Fitting a minibinder to a Tim44-like domain

This site asks a binder to do two chemical jobs at once: cover aromatic side chains, which favor nonpolar company, and accommodate the arginines and lysines around them, which favor acids and hydrogen bond acceptors. The target is a Tim44-like domain-containing protein from Bursaphelenchus, and the binder has 63 residues. All structures and outcomes here are computed predictions of the interface, not measurements.

Target sequence: MSKFHLFEGPCLLFRPFEIQRVFFNHLNEYRYKKLDPTYTREGLDAGVKEGIVRIAKDLREKNETKMVDYLGKHLRYRLKLRLPEMDKSVLQQNLNFDVDNIRKVYLHSIFMTMEGVKLTEDTRYTAFVTSIAYIDPKGTGPLSSFQVAKRVNDFLVCNITFGRTVKPMGKWRISDVNFFDPAVTEQLAHVYV

Starting binder: MIFVFVNGSFLKLAEFALKKMEDMSEEEQEKYISSLQSSGFSKDFRILLNALRSAEDGDLDDD

Backbone model:
Amino acid sequence: MSKFHLFEGPCLLFRPFEIQRVFFNHLNEYRYKKLDPTYTREGLDAGVKEGIVRIAKDLREKNETKMVDYLGKHLRYRLKLRLPEMDKSVLQQNLNFDVDNIRKVYLHSIFMTMEGVKLTEDTRYTAFVTSIAYIDPKGTGPLSSFQVAKRVNDFLVCNITFGRTVKPMGKWRISDVNFFDPAVTEQLAHVYV
Amino acid sequence: MIFVFVNGSFLKLAEFALKKMEDMSEEEQEKYISSLQSSGFSKDFRILLNALRSAEDGDLDDD
């Protein structure tokens, strides 16, 4: 019997020693802030939590009409295929949490596509943020990385990617999302890298 | 992570993959991206490829 997962992949877990990624994330945050002076890491994390709670609610209700307002088109397509395969009760059991149950959010990556990657004249200047969130339906309040590491299998994990155009500035949309029991990374490791 | 943000070969590989996907249906594109997971490409490459596809094809545009 498989553990809960919305999609079979990707299933990112936080890794504490990715020094190169951390360096490039700081550089790209600096570059993003030049385009959006209101940017703060705290504001990003709050927005990520808000987005996770919003999509979790719409998923457990299978409310695809509301999803059109804030999802990218590719993600909507993947969900249209995936949701009929899932029992609504399974979604309600696994995705029933509030913002305070999101105990830790990690920035996985932030970058912009315009910085030397413009494939056609129609390629949009676009910023992307991928975050990893650890969700504990039985507890509230922030945890340190050490506290999360001690209890990793007690969490539901969310991988979420937000994107927006940046010239001109568009609204944030969720371009990718996955919810999974971290034990699934052991079940699926030999299928996904 | 260096391969995603500083390695020109990684960017060229992503551009080549996007060109292959231009003539694919949505279903074919999702299968192609999924197959890259099975072939051992890093999670970082998949993130980059999905982002570039989104930037190219208006994934984030209003309906």

At the start, the binder's third helix lies across target F111 and F128, its second helix meets H74, Y77 and R78, and its acidic tail reaches several arginines. Its N-terminal loop rests against target F24. Each mutant is built on, and compared with, the best design so far, called the baseline.

The swap K43N raises predicted affinity for the target. In the third helix, lysine hydrogen bonds to the backbone of target C11 and touches L12 and V193. Asparagine keeps that bond and the L12 contact, trading V193 for P10. Next door, binder D44 gains a salt bridge to target R15 and a hydrogen bond to H108, though it also nears the like-charged E18. Binder I2, F5 and E56 lose contacts. A shorter side chain without positive charge may sit more easily near the target's arginines. K43N joins the baseline.

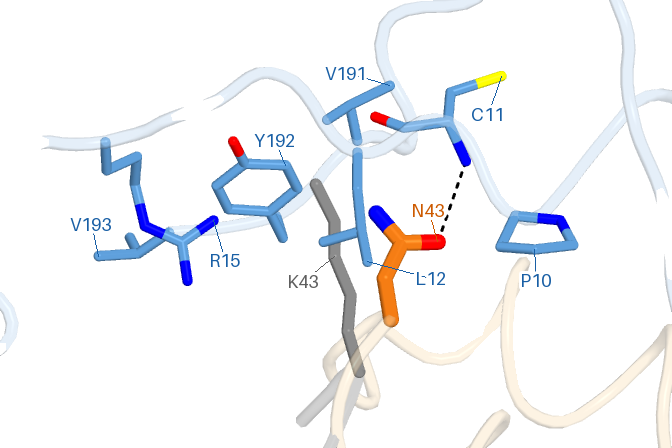
K43N beside target P10, C11, L12 and R15, with the old side chain gray, the new one orange and target residues blue. The close-ups each come from a single predicted structure, whose polar contacts are dashed; only those that persist from model to model count as bonds in the text.

The mutant F3V, E26F, S34K registers no change in predicted affinity. In the N-terminal loop, position 3 exchanges a faint contact with target F24 for one with M112. In the second helix, F26 gives up glutamate's hydrogen bond to target H74 but lies against H74, Y77 and R78, while K34 forms a new salt bridge with target E8. The pose shifts, and gains at the binder's N-terminus come with losses at E30 and A55. These may cancel, and the baseline stays.

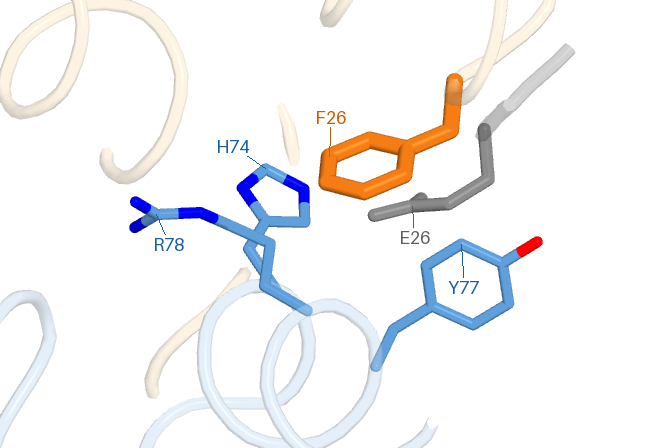
E26F with target H74, Y77 and R78.

With N50R, predicted binding improves. Asparagine in the third helix only grazes target S175 and D176, whereas arginine rests against R78. Like charges make this surprising, but arginines can stack their flat ends, and binder R46 is no longer close to R78. Either could help, though the contacts do not settle the cause. N50R is carried forward.

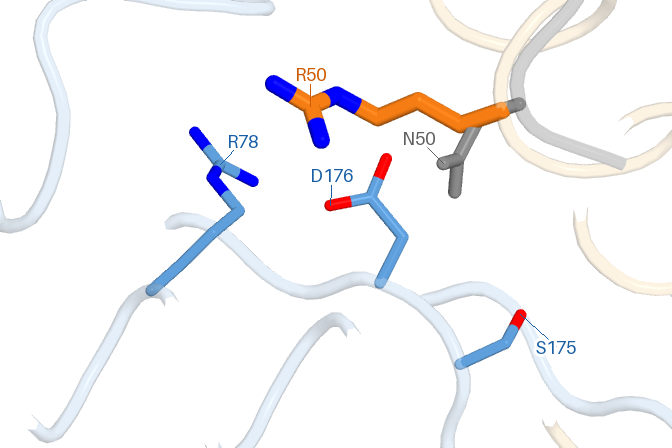
N50R with target R78, S175 and D176.

As a result of E26S, A51G and D59N, much predicted affinity is lost. The mutant has no reliable placement, so only the old contacts offer clues. Binder E26 hydrogen bonds to target H74, A51 sits against F111 and F128, and D59 in the tail hydrogen bonds to the backbone of K73 and H74. Glycine removes a methyl group and tends to loosen a helix, while the other swaps remove negative charge beside a basic patch. No single swap can be blamed, and none is kept.

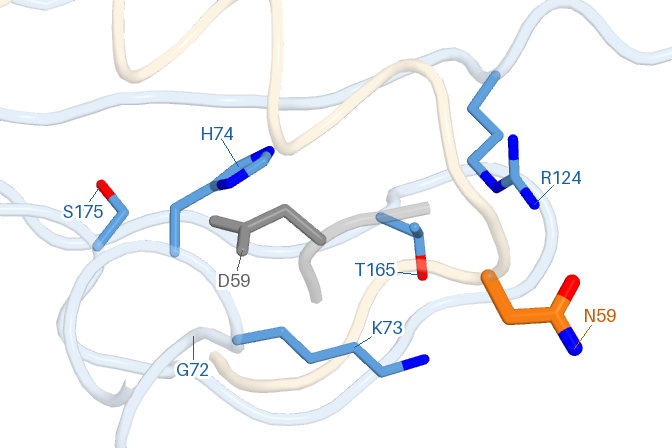
D59N laid onto the earlier design's pose, near target G72, K73 and H74.

Together, E26M, N43D and D63N keep predicted affinity at baseline. Methionine stays against target H74 and Y77 without the hydrogen bond. Aspartate, shaped much like asparagine, preserves the bond to the backbone of target C11. At the binder's C-terminus, N63 forfeits a salt bridge to target R76. Neither lost polar interaction seems essential in this combination, and the baseline is unchanged.

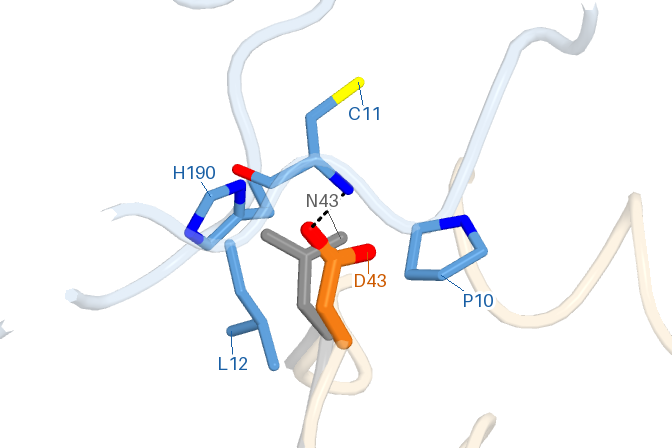
N43D with target P10, C11, L12 and H190.

For V4I, the affinity prediction comes back flat. Valine in the N-terminal loop has no consistent partner, and isoleucine just brushes target S109. The extra carbon probably buries too little surface to matter, so valine stays.

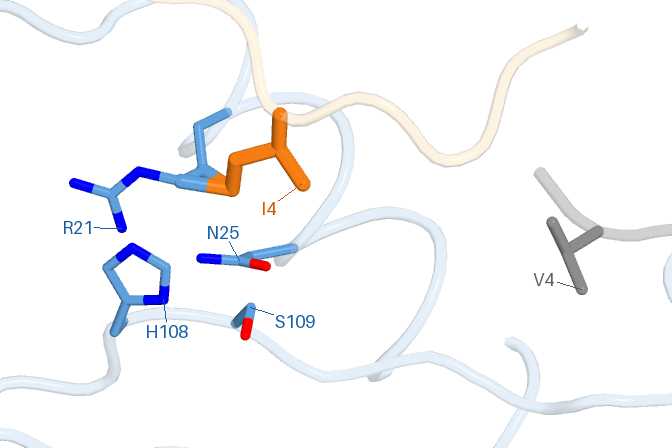
V4I near target R21, N25, H108 and S109, with the old binder laid onto the new pose.

In the case of G58E, predicted binding suffers badly. This glycine, just after the third helix, lightly touches target K73 and R124. An acid looks suited to such neighbors, yet the mutant finds no dependable binding position. Glutamate may be too large for the turn into the tail, and it is dropped.

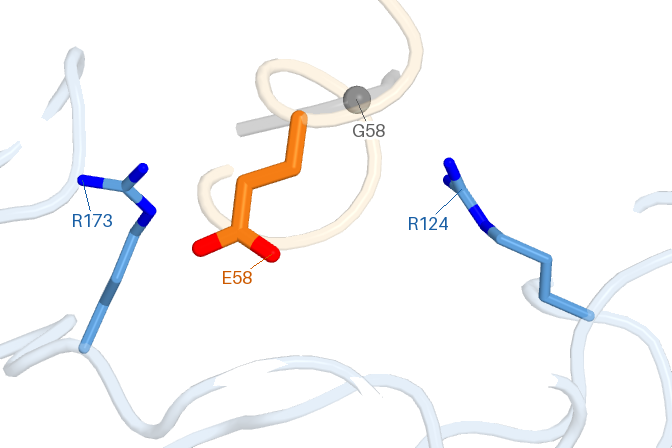
G58E with target R124 and R173.

Through V6P, predicted affinity is neither gained nor lost. Valine has no stable contact in this baseline, while proline meets target Q20. The ring restricts the binder's N-terminal loop, but that and the new contact are apparently not enough. The baseline holds.

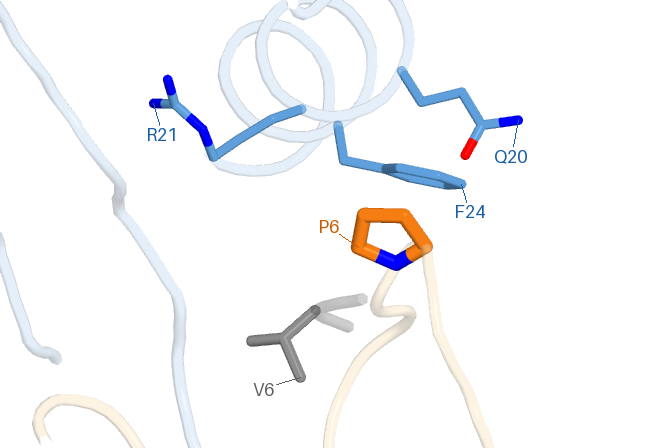
V6P near target Q20, R21 and F24, with the old binder laid onto the new pose.

The swap D62E leaves predicted affinity where it is. Both acids form a salt bridge from the binder's tail to target R173, suggesting that the tail can absorb the extra length. Aspartate is retained.

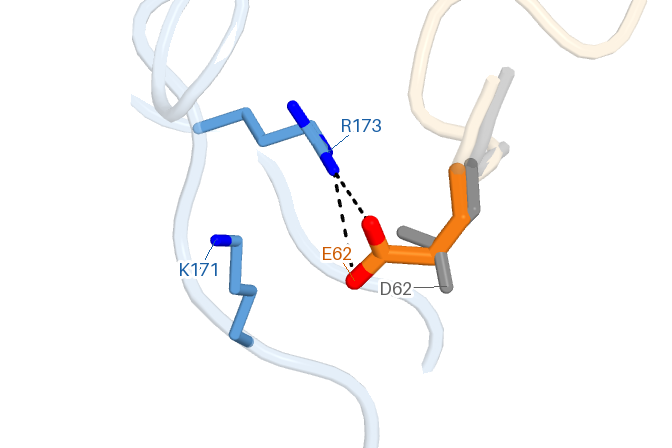
D62E with target K171 and R173.

The computed affinity of F5Y reads level with the baseline. Phenylalanine in the N-terminal loop skims target F24 and F111, and tyrosine has no lasting contact, although binder I2 now reaches F111. The added hydroxyl seems to find no partner, and the swap is not adopted.

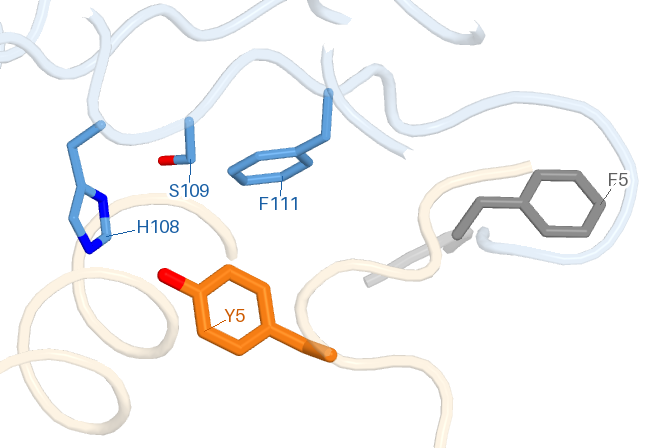
F5Y near target H108, S109 and F111, with the old binder laid onto the new pose.

Given A55P, L60W and D62N, predicted binding weakens sharply. No trustworthy pose emerges. In the baseline, binder A55 lies against target T113 and F128, L60 nestles by G163, R164 and R173, and D62 pairs with R173. Proline may distort the third helix, tryptophan may overfill the leucine's space, and asparagine cannot form a salt bridge. Their effects cannot be separated, and all are discarded.

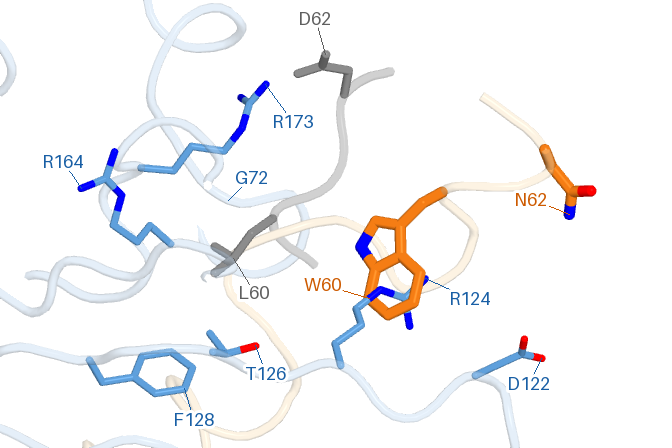
L60W and D62N laid onto the earlier design's pose, near target F128, R164 and R173.

From F3V, F5Y and V6P together, predicted affinity is gained. Position 3 moves from target V117 to F111 and T113, and Y5 settles against F111. P6, replacing a valine with no regular partner, contacts target Q20 and F24 and hydrogen bonds to Q20 through its backbone. Binder M1 now touches target T113, and I2 forms a backbone-to-backbone hydrogen bond with M114. The loop appears to seat itself along the target's strand. Since F5Y and V6P were each neutral alone, and F3V has appeared only with other swaps, credit goes to the combination, which becomes the baseline.

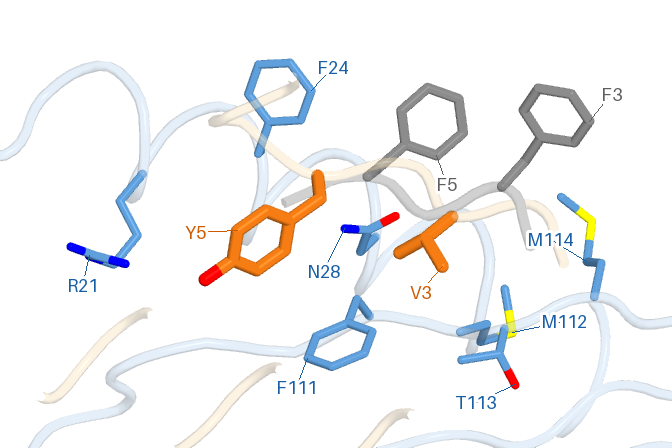
F3V and F5Y with target F24, F111, T113 and M114.

The mutant I2V, N43K, D59W greatly lowers predicted affinity. It cannot be placed with confidence. It trims the binder side chain lying against target M114, restores the less favored lysine by C11, and puts a bulky ring where aspartate bonds to the backbone of K73 and H74. Like the earlier mutant carrying D59N, it casts suspicion on changing position 59 without isolating that effect. The baseline stands.

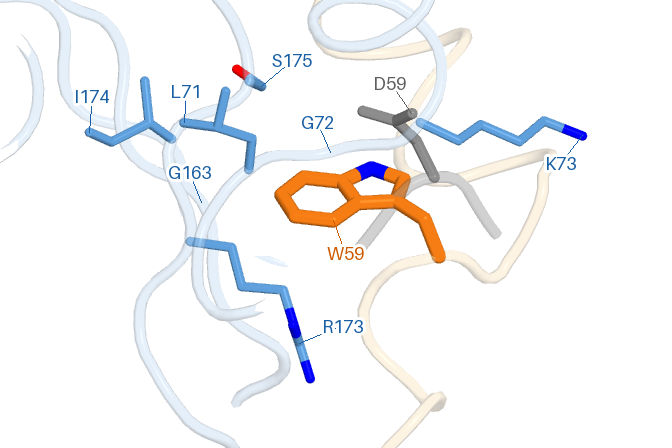
D59W with target G72, K73, R173 and S175.

For Y5P, the affinity prediction points down. Tyrosine lies against target F111, while proline makes no sustained contact. The damage spreads along the binder: M1 leaves target T113, V3 leaves F111, and I2 loses its backbone bond to M114, though it picks up M112. Removing the aromatic ring and constraining the backbone probably unseats the loop, so tyrosine stays.

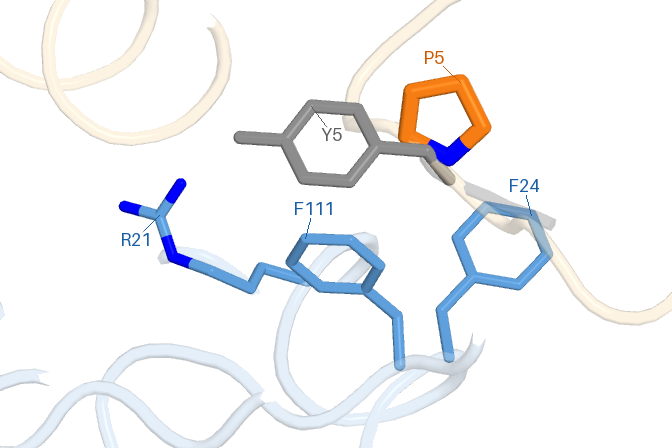
Y5P with target R21, F24 and F111.

When D62E is tried on this baseline, predicted binding is unaffected. This time the salt bridge to target R173 fades to light contact with K73 and R173. That suggests the bridge contributes little, and the baseline keeps aspartate.

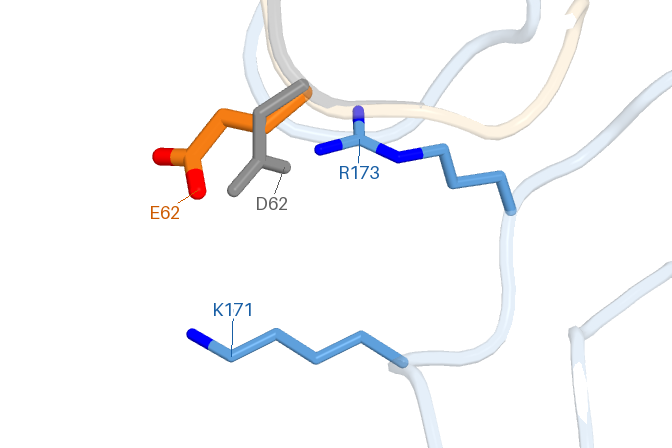
D62E beside target K171 and R173.

R53M costs predicted affinity. In the third helix, both side chains rest against target H74, and binder P6 even gains contact with target R21, so the contacts do not explain the decline. Arginine's charge might support the binder's nearby acids, but that is conjecture. Arginine remains.

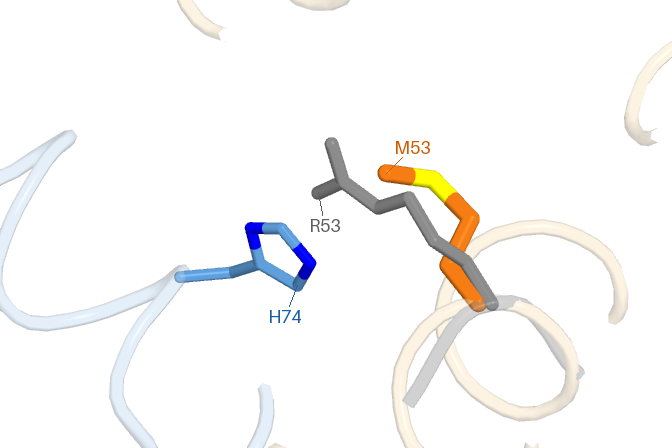
R53M with target H74.

G58S holds predicted affinity steady. Where glycine only grazes target K73, serine makes a hydrogen bond to it through the backbone, while binder D57 loses its snug fit against target H74. A small side chain evidently fits the turn without a net benefit, and the baseline keeps glycine.

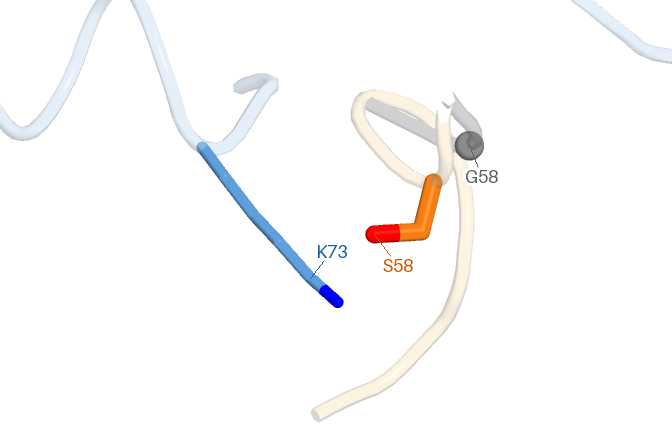
G58S with target K73.

With G58Y, the affinity prediction falls steeply. Tyrosine reaches far beyond glycine's slight contact with target K73, touching T126, F128, G163 and R173. Despite these and other new contacts, binder S54 loses target F128, A55 loses T113, and D57 loses its hydrogen bond to H74. The ring seems to wedge the helix end away from its seat. Alongside glutamate and serine, this suggests a size limit at position 58, and the swap is rejected.

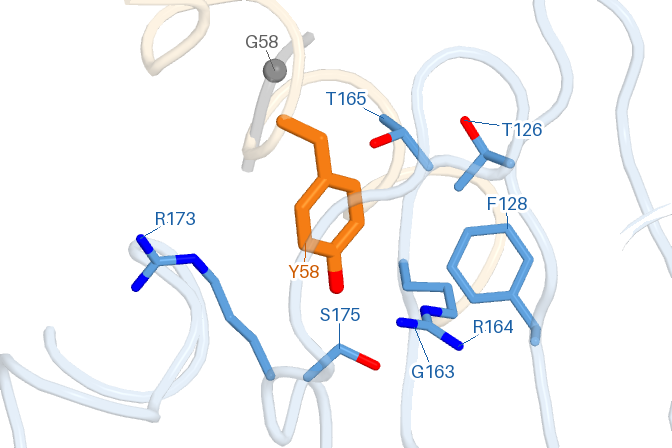
G58Y with target T126, F128, G163 and R173.

The best design carries F3V, F5Y, V6P, K43N and N50R. It is predicted to bind far better than the starting binder, with a confidently modelled interface.

Final binder: MIVVYPNGSFLKLAEFALKKMEDMSEEEQEKYISSLQSSGFSNDFRILLRALRSAEDGDLDDD

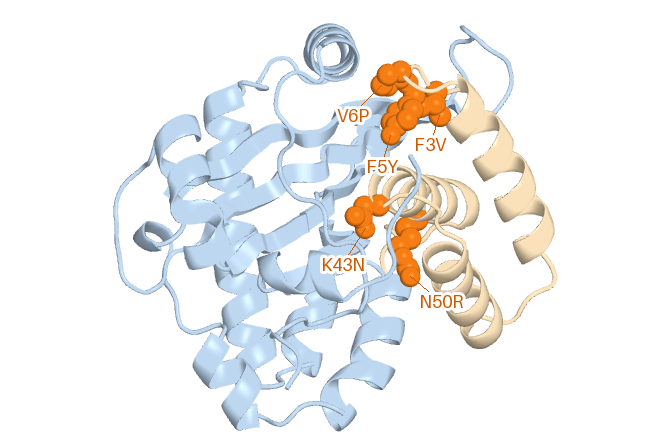
The final complex, with the target pale blue, the binder pale orange and side chains that differ from the start as orange spheres.

The predictions favor a binder that covers target F111 and F128 closely with its third helix, using L48 and the small A51, S54 and A55, while I47 meets P10 and L12. They favor valine, tyrosine and proline together at binder positions 3, 5 and 6, with the loop lying along target F111 to M114 and reaching Q20 and F24. Position 43 suits a short polar residue that bonds to the backbone of target C11, beside D44 and its salt bridges to R15 and R21. Arginine is preferred at binder 50 and 53, near target R78 and H74, for reasons that remain uncertain.

In the tail, the predictions favor glycine or serine at 58. Keeping D59 and L60 is prudent, although they were changed only alongside other swaps. Binder positions 26, 62 and 63 appear more forgiving. The things to avoid are a large side chain at 58, proline at 5, methionine at 53 and, more tentatively, glycine at 51 or proline at 55. New contacts tend not to pay here when they displace existing ones.